# Interface substitutions in an antibody Fv designed against a Chlamydiia glutaredoxin

Target glutaredoxin sequence: MEEEHQSILVLYHKMSCPFCKKVRDYLKEIKKTIPMKDIDKDPKAKEELLHLGGKSQVPCLFIDGAPLYESDDIIEYLKEKKDILP

Starting Fv sequence: VH: QVQLVQSGAEVKKPGASVKVSCKASGYNFASYRIHWVRQAPGQGLEWMGYINPRFGWKKYAQNFQDRVTMTRDTSISTAYMELSRLRSDDTAVYYCARFPKGGSETEEHYWGQGTTVTVSS VL: DIVMSQSPSSLSASVGDRVTITCKSSQSLSFGDGEIDLLAWYQQKPGKSPKLLIYWASKRASGVPDRFSGSGSGTDFTLTISSLQPEDFATYYCQQSLKGYTFGQGTKLEIK

In silico complex, binder last:
Amino acid sequence: MEEEHQSILVLYHKMSCPFCKKVRDYLKEIKKTIPMKDIDKDPKAKEELLHLGGKSQVPCLFIDGAPLYESDDIIEYLKEKKDILP
Amino acid sequence: QVQLVQSGAEVKKPGASVKVSCKASGYNFASYRIHWVRQAPGQGLEWMGYINPRFGWKKYAQNFQDRVTMTRDTSISTAYMELSRLRSDDTAVYYCARFPKGGSETEEHYWGQGTTVTVSS
Amino acid sequence: DIVMSQSPSSLSASVGDRVTITCKSSQSLSFGDGEIDLLAWYQQKPGKSPKLLIYWASKRASGVPDRFSGSGSGTDFTLTISSLQPEDFATYYCQQSLKGYTFGQGTKLEIK
Repeated sequence: MEEEHQSILVLYHKMSCPFCKKVRDYLKEIKKTIPMKDIDKDPKAKEELLHLGGKSQVPCLFIDGAPLYESDDIIEYLKEKKDILP
Repeated sequence: QVQLVQSGAEVKKPGASVKVSCKASGYNFASYRIHWVRQAPGQGLEWMGYINPRFGWKKYAQNFQDRVTMTRDTSISTAYMELSRLRSDDTAVYYCARFPKGGSETEEHYWGQGTTVTVSS
Repeated sequence: DIVMSQSPSSLSASVGDRVTITCKSSQSLSFGDGEIDLLAWYQQKPGKSPKLLIYWASKRASGVPDRFSGSGSGTDFTLTISSLQPEDFATYYCQQSLKGYTFGQGTKLEIK
């Protein structure tokens, strides 16, 4: 049986995106934080997102290096993991 | 190049089930929802639901909640839609699709070629 | 469930005409404190899969000619084709994506 392990999470986002705001607001609501990269403020973050995800679509949650799109799916993931988030 | 290729036409009797497949290529299958939409002859588009292929999470349209099952096999990049207890008014073309929904510049959308399902006595 | 109603169900028009198609939703489609509306427009030709034209009520998808425009907010939305071309004769659908995904019943645009 495989053990549950803690995933490495990075949220790629931008401030003008209402779907991104929905994810950020959820994290504030549950009083948790994860690493975030703003693709408008950090050109390296945009290039990383293009390289790893194939496009600059946000919000994008990288879970152990694999992208997850759709704000509601991202929120569902965060709900399932909230007890182990910092 | 992104492609969604669906299984072939089906003819079924009322009360049977049908399972349509949708094989994805040209992108990371696990990263994007797959939607299912049907269109009865001469009628409009009807959204049936979606699956998140990475985690198997699903959302079904209310009209199909009791009869539809959406699954996937990530090892072959394939999504499936099964509709049970078929009725004659389930005769339609069934599409799999990726719909754009995001706050970015991308509006990419991709549709399978459609699978005709005919339900007749 | 959000109900989407299109008007008219069909219309006939000539090349060069300006046409408008309307879509009404049973609930507001406003998202992000009114920043966007989750309403899309699709074009479908016989025997073909739908093609996205407009998203967020007013944003034109890549490759879509600028004669196509979307407007409206809340519950009332409009697709406008400013000067019809032969390739524009098709069926048009609106779609909401706020709660699930619901299409309007379609508007068939025919050559006069």

The site included an exposed hydrophobic patch at target Pro18 and Phe19, a polar loop from Lys55 to Val58, a largely nonpolar stretch from Ile63 to Tyr69, and an acidic region from Glu70 to Glu80. Antibody residues are labelled heavy or light and numbered sequentially along each chain, not by an antibody convention.

All structures and binding changes were computed from predicted interfaces, and none was measured. Each mutant was made from, and compared with, the working design, meaning the best design up to that point.

## 1. Heavy p.Arg54Met

Heavy p.Arg54Met, in CDR-H2, was predicted to strengthen binding. The arginine had hydrogen-bonded to the backbone of target Ile63 and Ala66 and rested against Ile63, whereas methionine lay against target Leu68. An uncharged, flexible side chain may have suited this nonpolar stretch well enough to outweigh the lost hydrogen bonds. The mutant became the working design.

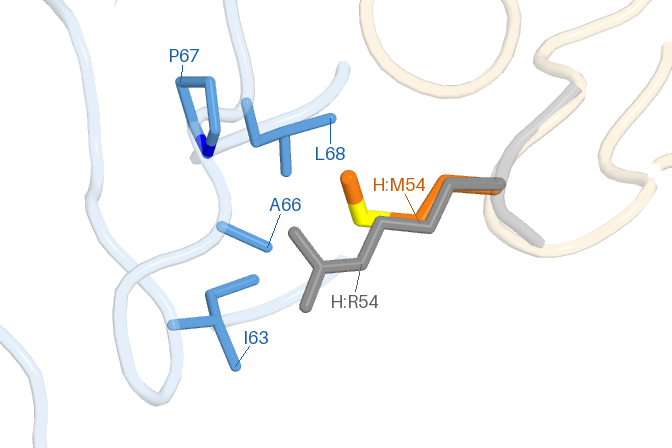
Heavy p.Arg54Met, with the old side chain in gray, the new one in orange, and target Ile63, Ala66, Pro67 and Leu68 in blue. Each close-up shows one of several predicted models, with close polar atoms joined by dashes; the discussion ignores those that don't recur across predictions.

## 2. Light p.Phe31Leu

The calculation disfavored light p.Phe31Leu in CDR-L1. Phenylalanine had covered target Pro18, Phe19 and Lys22, while leucine kept the first two but no longer reached Lys22. The broader aromatic ring probably covered this helical surface more completely, and it was retained.

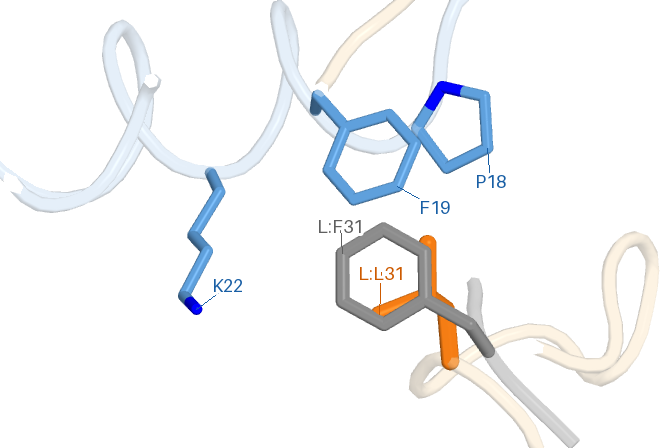
Light p.Phe31Leu beside target Pro18, Phe19 and Lys22.

## 3. Heavy p.Ser104Pro

Heavy p.Ser104Pro, in CDR-H3, left the modelled interaction about the same. Serine had sat against target Gln57, whereas proline only grazed target Lys14. Neither losing that contact nor restricting the backbone appeared to matter much. Serine stayed in the working design.

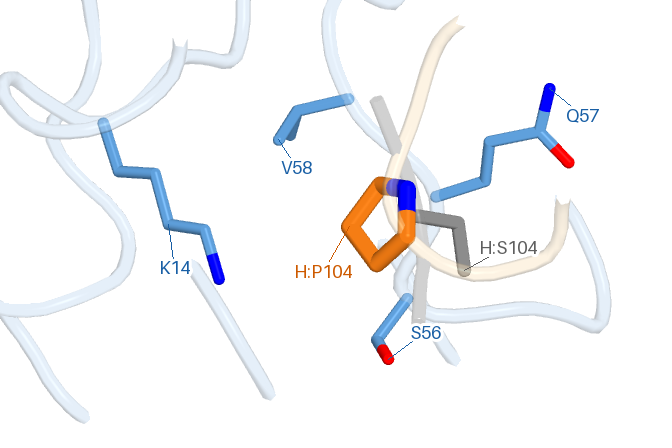
Heavy p.Ser104Pro with target Lys14, Ser56, Gln57 and Val58.

## 4. Heavy p.Tyr32Leu

With heavy p.Tyr32Leu in CDR-H1, the modelled interaction got stronger. Both side chains contacted target Tyr69, so the visible differences lay elsewhere. Heavy Asn28 met target Pro67, heavy Met54 reached target Ala66, and heavy Glu105 formed a salt bridge with target Lys46, while heavy Ser31 lost a hydrogen bond to the target Pro67 backbone. Removing the bulky ring may have let the surrounding loops settle more favorably. The substitution was carried forward.

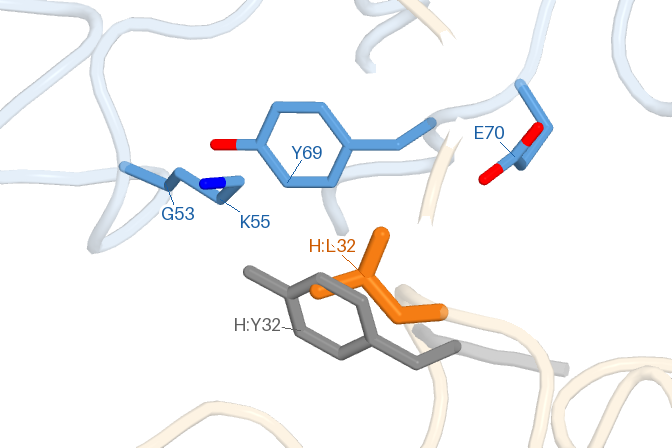
Heavy p.Tyr32Leu near target Gly53, Lys55, Tyr69 and Glu70.

## 5. Heavy p.Asn28Ile

Heavy p.Asn28Ile, also in CDR-H1, was predicted to be helpful. Isoleucine preserved the contact that asparagine had made with target Pro67 and extended it to target Gly53. A branched hydrocarbon plausibly fitted the proline ring and the open surface at the glycine better than a polar amide did. It joined heavy Met54 and Leu32 in the working design.

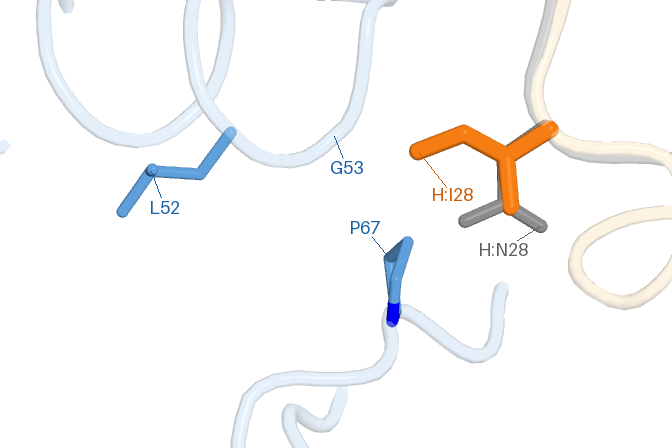
Heavy p.Asn28Ile alongside target Leu52, Gly53 and Pro67.

## 6. Heavy p.Ser31Met

The CDR-H1 mutant heavy p.Ser31Met was less likely to bind, by the model. Like serine, methionine touched target Pro67 and Tyr69 and shared a backbone hydrogen bond with Tyr69. Elsewhere, however, heavy Ile28 parted from target Gly53, heavy Lys101 lost its backbone hydrogen bond to target Gln57, and heavy Glu105 lost its salt bridge to target Lys46. Fitting in the longer side chain may have disturbed these contacts. Serine was kept.

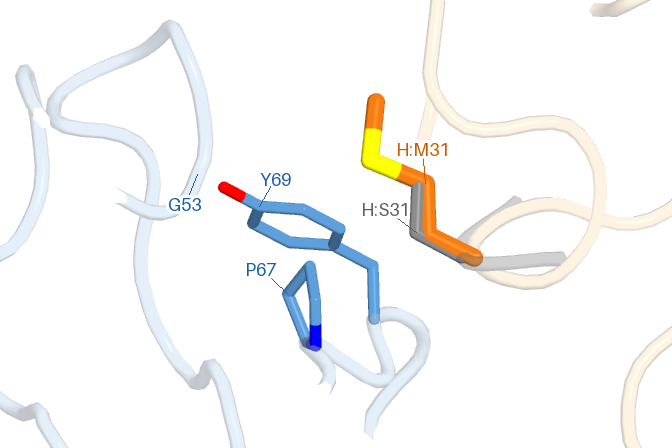
Heavy p.Ser31Met with target Gly53, Pro67 and Tyr69.

## 7. Heavy p.Arg33Tyr

Heavy p.Arg33Tyr, in CDR-H1, was predicted to weaken binding greatly. Arginine had formed salt bridges with target Glu70 and Asp73, whereas tyrosine only touched and hydrogen-bonded to Asp73. The binder also shifted, separating heavy Ile28 from target Gly53 and Pro67 and breaking the backbone hydrogen bond between heavy Ser31 and target Tyr69.

New contacts, including a salt bridge from heavy Glu105 to target Lys14, did not compensate. The positive charge probably anchored the Fv on the acidic region, and arginine was retained.

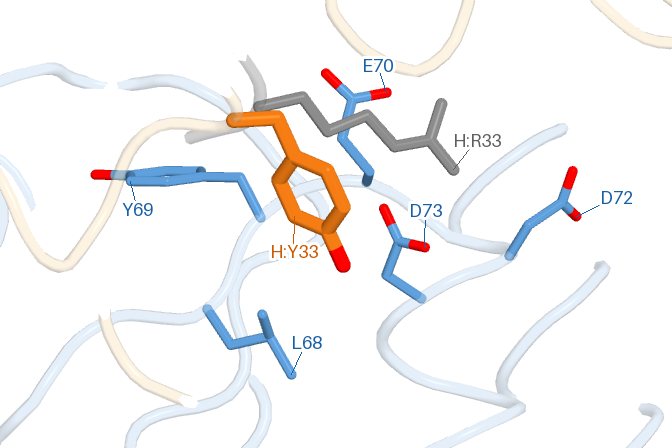
Heavy p.Arg33Tyr facing target Leu68, Tyr69, Glu70, Asp72 and Asp73.

## 8. Heavy p.Ser104Gly

Heavy p.Ser104Gly was predicted to be harmless but brought no gain. In place of serine's contact with target Gln57, glycine merely skimmed target Lys14, Ser56, Gln57 and Val58. As with proline, the result suggested that the serine side chain contributed little. The substitution was not adopted.

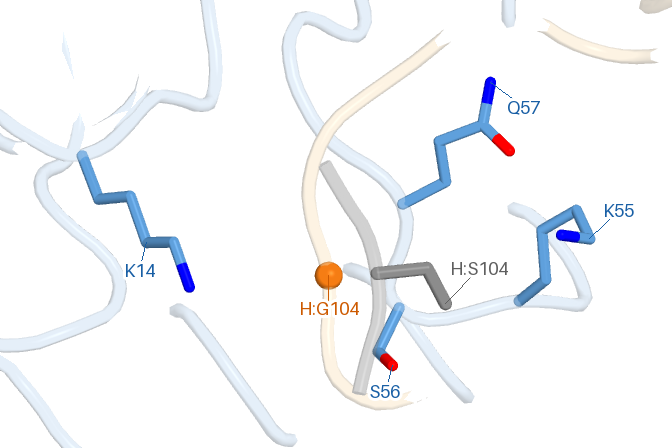
Heavy p.Ser104Gly near target Lys14, Lys55, Ser56 and Gln57.

## 9. Heavy p.Ser104Glu

The calculation neither favored nor disfavored heavy p.Ser104Glu. Glutamate kept the contact with target Gln57, reached target Ile39 and Val58, and formed a salt bridge with target Lys14, but it also approached the negatively charged target Asp40. Neighboring heavy Glu105 traded its salt bridge with target Lys46 for hydrogen bonds to target Lys55 and Ser56. Gains and costs may have cancelled, and serine remained.

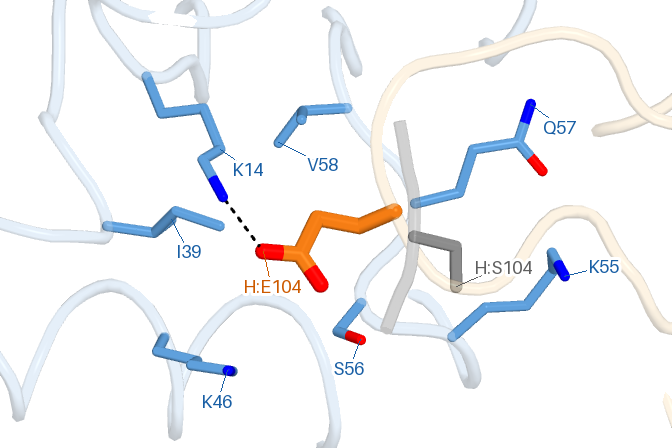
Heavy p.Ser104Glu among target Lys14, Ile39, Lys46, Gln57 and Val58.

## 10. Heavy p.Ser104Gln

Predicted binding was essentially unchanged by heavy p.Ser104Gln. Glutamine gave up the contact with target Gln57 and only brushed target Ser56. Rigid, minimal, acidic and amide replacements had thus all behaved like serine, implying that the interface depended little on this side chain. The working design was left as it was.

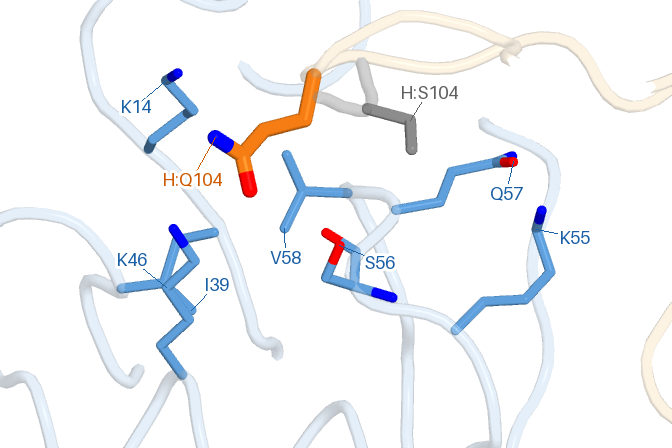
Heavy p.Ser104Gln with target Lys14, Ile39, Lys46 and the Lys55 to Val58 loop.

## 11. Heavy p.Asn52Leu

Heavy p.Asn52Leu, in CDR-H2, was neutral in the calculation. Leucine stayed against target Asp73 but could not reproduce asparagine's hydrogen bond to it. It added a contact with target Leu68, while heavy Phe55 drew away from target Ile63. At this border between nonpolar and acidic surfaces, the exchange appeared roughly even. Asparagine was kept.

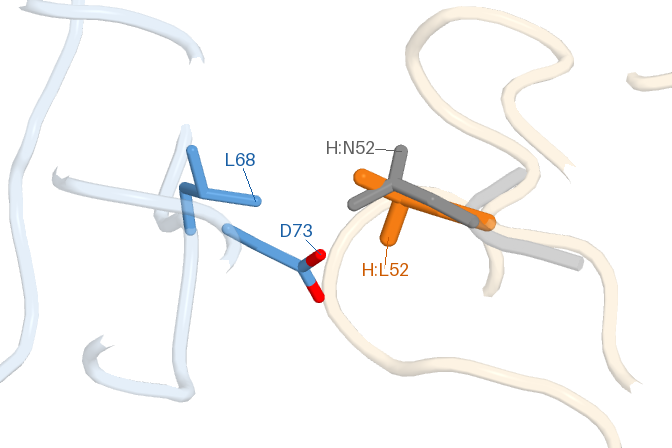
Heavy p.Asn52Leu beside target Leu68 and Asp73.

## 12. Light p.Glu35Ile

Light p.Glu35Ile, in CDR-L1, made the Fv no more or less likely to bind, by the model. Glutamate had lain at the fringe of target Ser16 and Pro18. Isoleucine made fuller contact with Pro18, and heavy Arg33 settled against target Asp73. The added nonpolar contact may have been too peripheral to count, and the substitution was not carried forward.

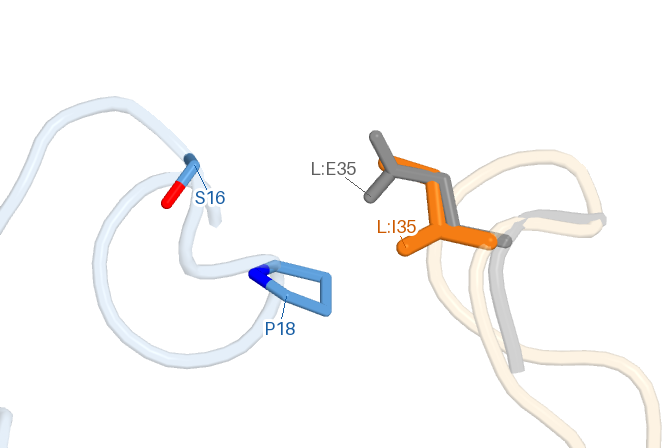
Light p.Glu35Ile next to target Ser16 and Pro18.

## 13. Heavy p.Leu32Glu

The modelled interaction held about steady with heavy p.Leu32Glu. Glutamate exchanged leucine's contact with target Tyr69 for a salt bridge to target Lys55, at the price of lying near the like-charged target Glu70. Heavy Asn52 also fitted less closely against target Asp73. Because such different residues fared alike, the earlier gain here may have owed more to removing tyrosine than to leucine's hydrophobicity. Leucine stayed.

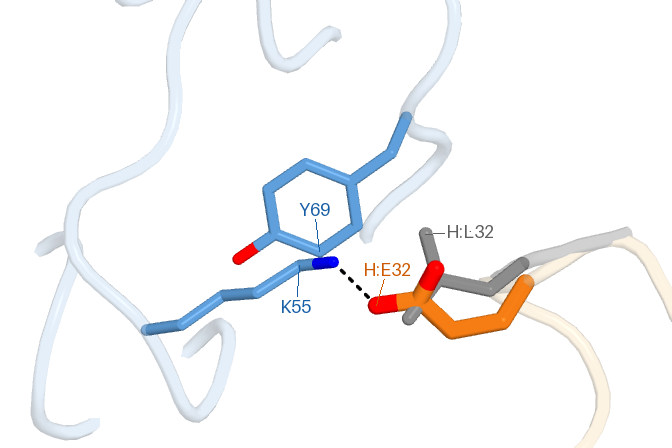
Heavy p.Leu32Glu with target Lys55 and Tyr69.

## 14. Heavy p.Pro100Asn

Heavy p.Pro100Asn, in CDR-H3, was predicted to be neither helpful nor harmful. Proline had rested against target Lys55 and Gln57, and asparagine kept only the latter contact. The rigid ring therefore seemed dispensable beside this polar loop. With nothing gained, proline remained.

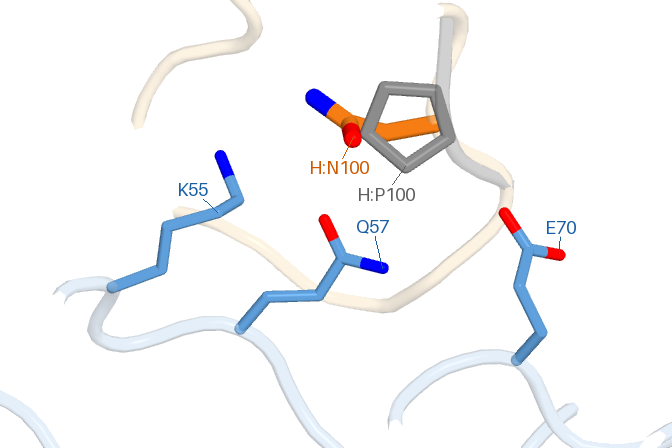
Heavy p.Pro100Asn near target Lys55, Gln57 and Glu70.

## 15. Heavy p.Gly102Tyr

With heavy p.Gly102Tyr in CDR-H3, the modelled interaction got weaker. Glycine had made only glancing contacts, whereas tyrosine lay across target Cys17, Pro18 and Phe19, and heavy Glu108 gained a salt bridge to target Lys55. However, the loop lost its backbone hydrogen bonds from heavy Lys101 to target Gln57 and Glu70, and from heavy Gly103 to target Val58. Glycine probably allowed the close approach that these bonds required, and it was retained.

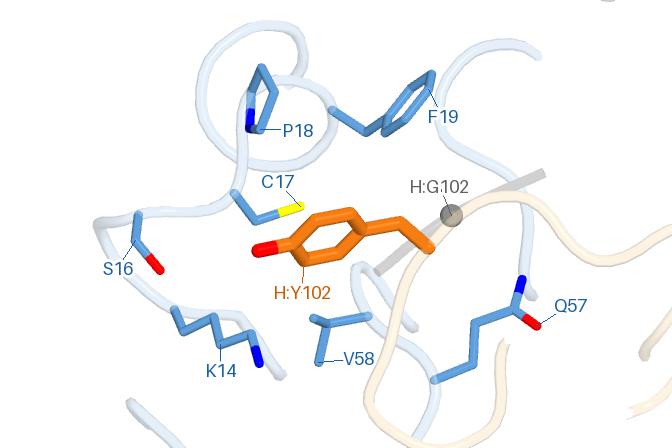
Heavy p.Gly102Tyr among target Cys17, Pro18, Phe19, Gln57 and Val58.

## 16. Heavy p.Trp57Tyr

Heavy p.Trp57Tyr, in CDR-H2, was predicted to be harmful. Both rings contacted target Asp73, Glu76, Tyr77 and Glu80, and tyrosine added hydrogen bonds to Glu80 and the Tyr77 backbone. Changes elsewhere were mixed: heavy Phe55 reached target Leu68 and heavy Glu108 paired with target Lys55, but the links from heavy Lys101 to target Glu70 and from heavy Glu105 to target Lys46 disappeared. The contacts did not clearly explain the outcome, although the larger indole may have covered the helix better. Tryptophan was kept.

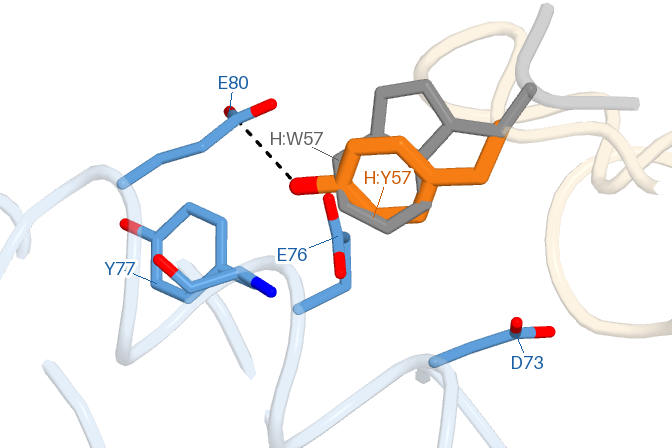
Heavy p.Trp57Tyr against target Asp73, Glu76, Tyr77 and Glu80.

## 17. Heavy p.Arg98Glu

Heavy p.Arg98Glu, at the base of CDR-H3, was strongly disfavored by the calculation. Arginine had sat near the like-charged target Lys55, and glutamate turned this into a salt bridge. Further bridges joined heavy Lys101 to target Asp72 and heavy Glu105 to target Lys14. Meanwhile, heavy Lys101 and Ser104 lost their hold on target Gln57, and heavy Ile28 left target Gly53.

These changes did not account for so large a penalty. Arginine, which was retained, may have supported the shape of the loop.

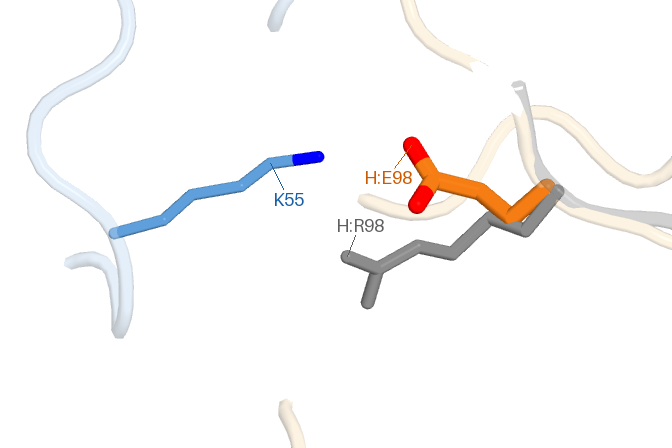
Heavy p.Arg98Glu opposite target Lys55.

## 18. Heavy p.Pro100Glu

Heavy p.Pro100Glu made little difference to predicted binding. Glutamate stayed against target Lys55 and formed a salt bridge with it, but target Gln57 lost both its contact with this position and its hydrogen bond to the heavy Lys101 backbone. The new charge pair may simply have offset those losses, at a position that had also tolerated asparagine. The substitution was not adopted.

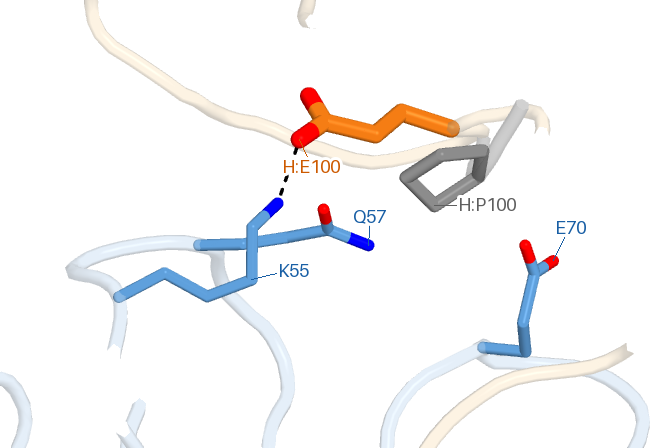
Heavy p.Pro100Glu with target Lys55, Gln57 and Glu70.

## Final design and target preferences

The best design carried heavy p.Asn28Ile + p.Tyr32Leu + p.Arg54Met with an unchanged light chain. The calculation favored it over the starting Fv by a wide margin, and its interface was predicted with confidence.

Final Fv sequence: VH: QVQLVQSGAEVKKPGASVKVSCKASGYIFASLRIHWVRQAPGQGLEWMGYINPMFGWKKYAQNFQDRVTMTRDTSISTAYMELSRLRSDDTAVYYCARFPKGGSETEEHYWGQGTTVTVSS VL: DIVMSQSPSSLSASVGDRVTITCKSSQSLSFGDGEIDLLAWYQQKPGKSPKLLIYWASKRASGVPDRFSGSGSGTDFTLTISSLQPEDFATYYCQQSLKGYTFGQGTKLEIK

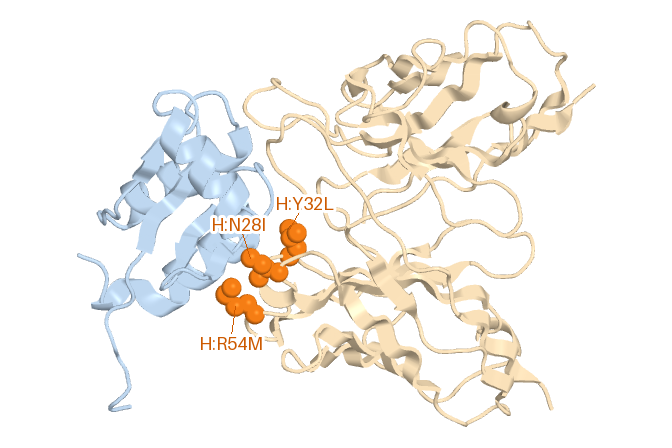
The final complex, with the target in pale blue, the binder in pale orange, and side chains that differ from the start as orange spheres.

The predictions favored a binder that met target Glu70 and Asp73 with a positive charge, supplied by heavy Arg33. Around target Ala66 to Leu68, they favored nonpolar side chains such as heavy Ile28 and Met54, together with a small residue at heavy 31 and leucine or glutamate in place of tyrosine at heavy 32. Large aromatics were preferred on the helices, with heavy Trp57 along target Asp73 to Glu80 and light Phe31 over target Pro18, Phe19 and Lys22. In CDR-H3, the model preferred heavy Arg98 and Gly102, with the loop backbone hydrogen-bonded to target Gln57, Val58 and Glu70. Heavy 52, 100 and 104 and light 35 tolerated the replacements tried, without benefit.

The predictions argued against replacing heavy Arg33 with tyrosine, reversing the charge at heavy 98, adding bulk at heavy 31 or 102, and shrinking heavy Trp57 or light Phe31. New salt bridges to target Lys14 or Lys55 were not enough to improve predicted binding, and contacts added by a side chain had to be weighed against those lost elsewhere in the interface.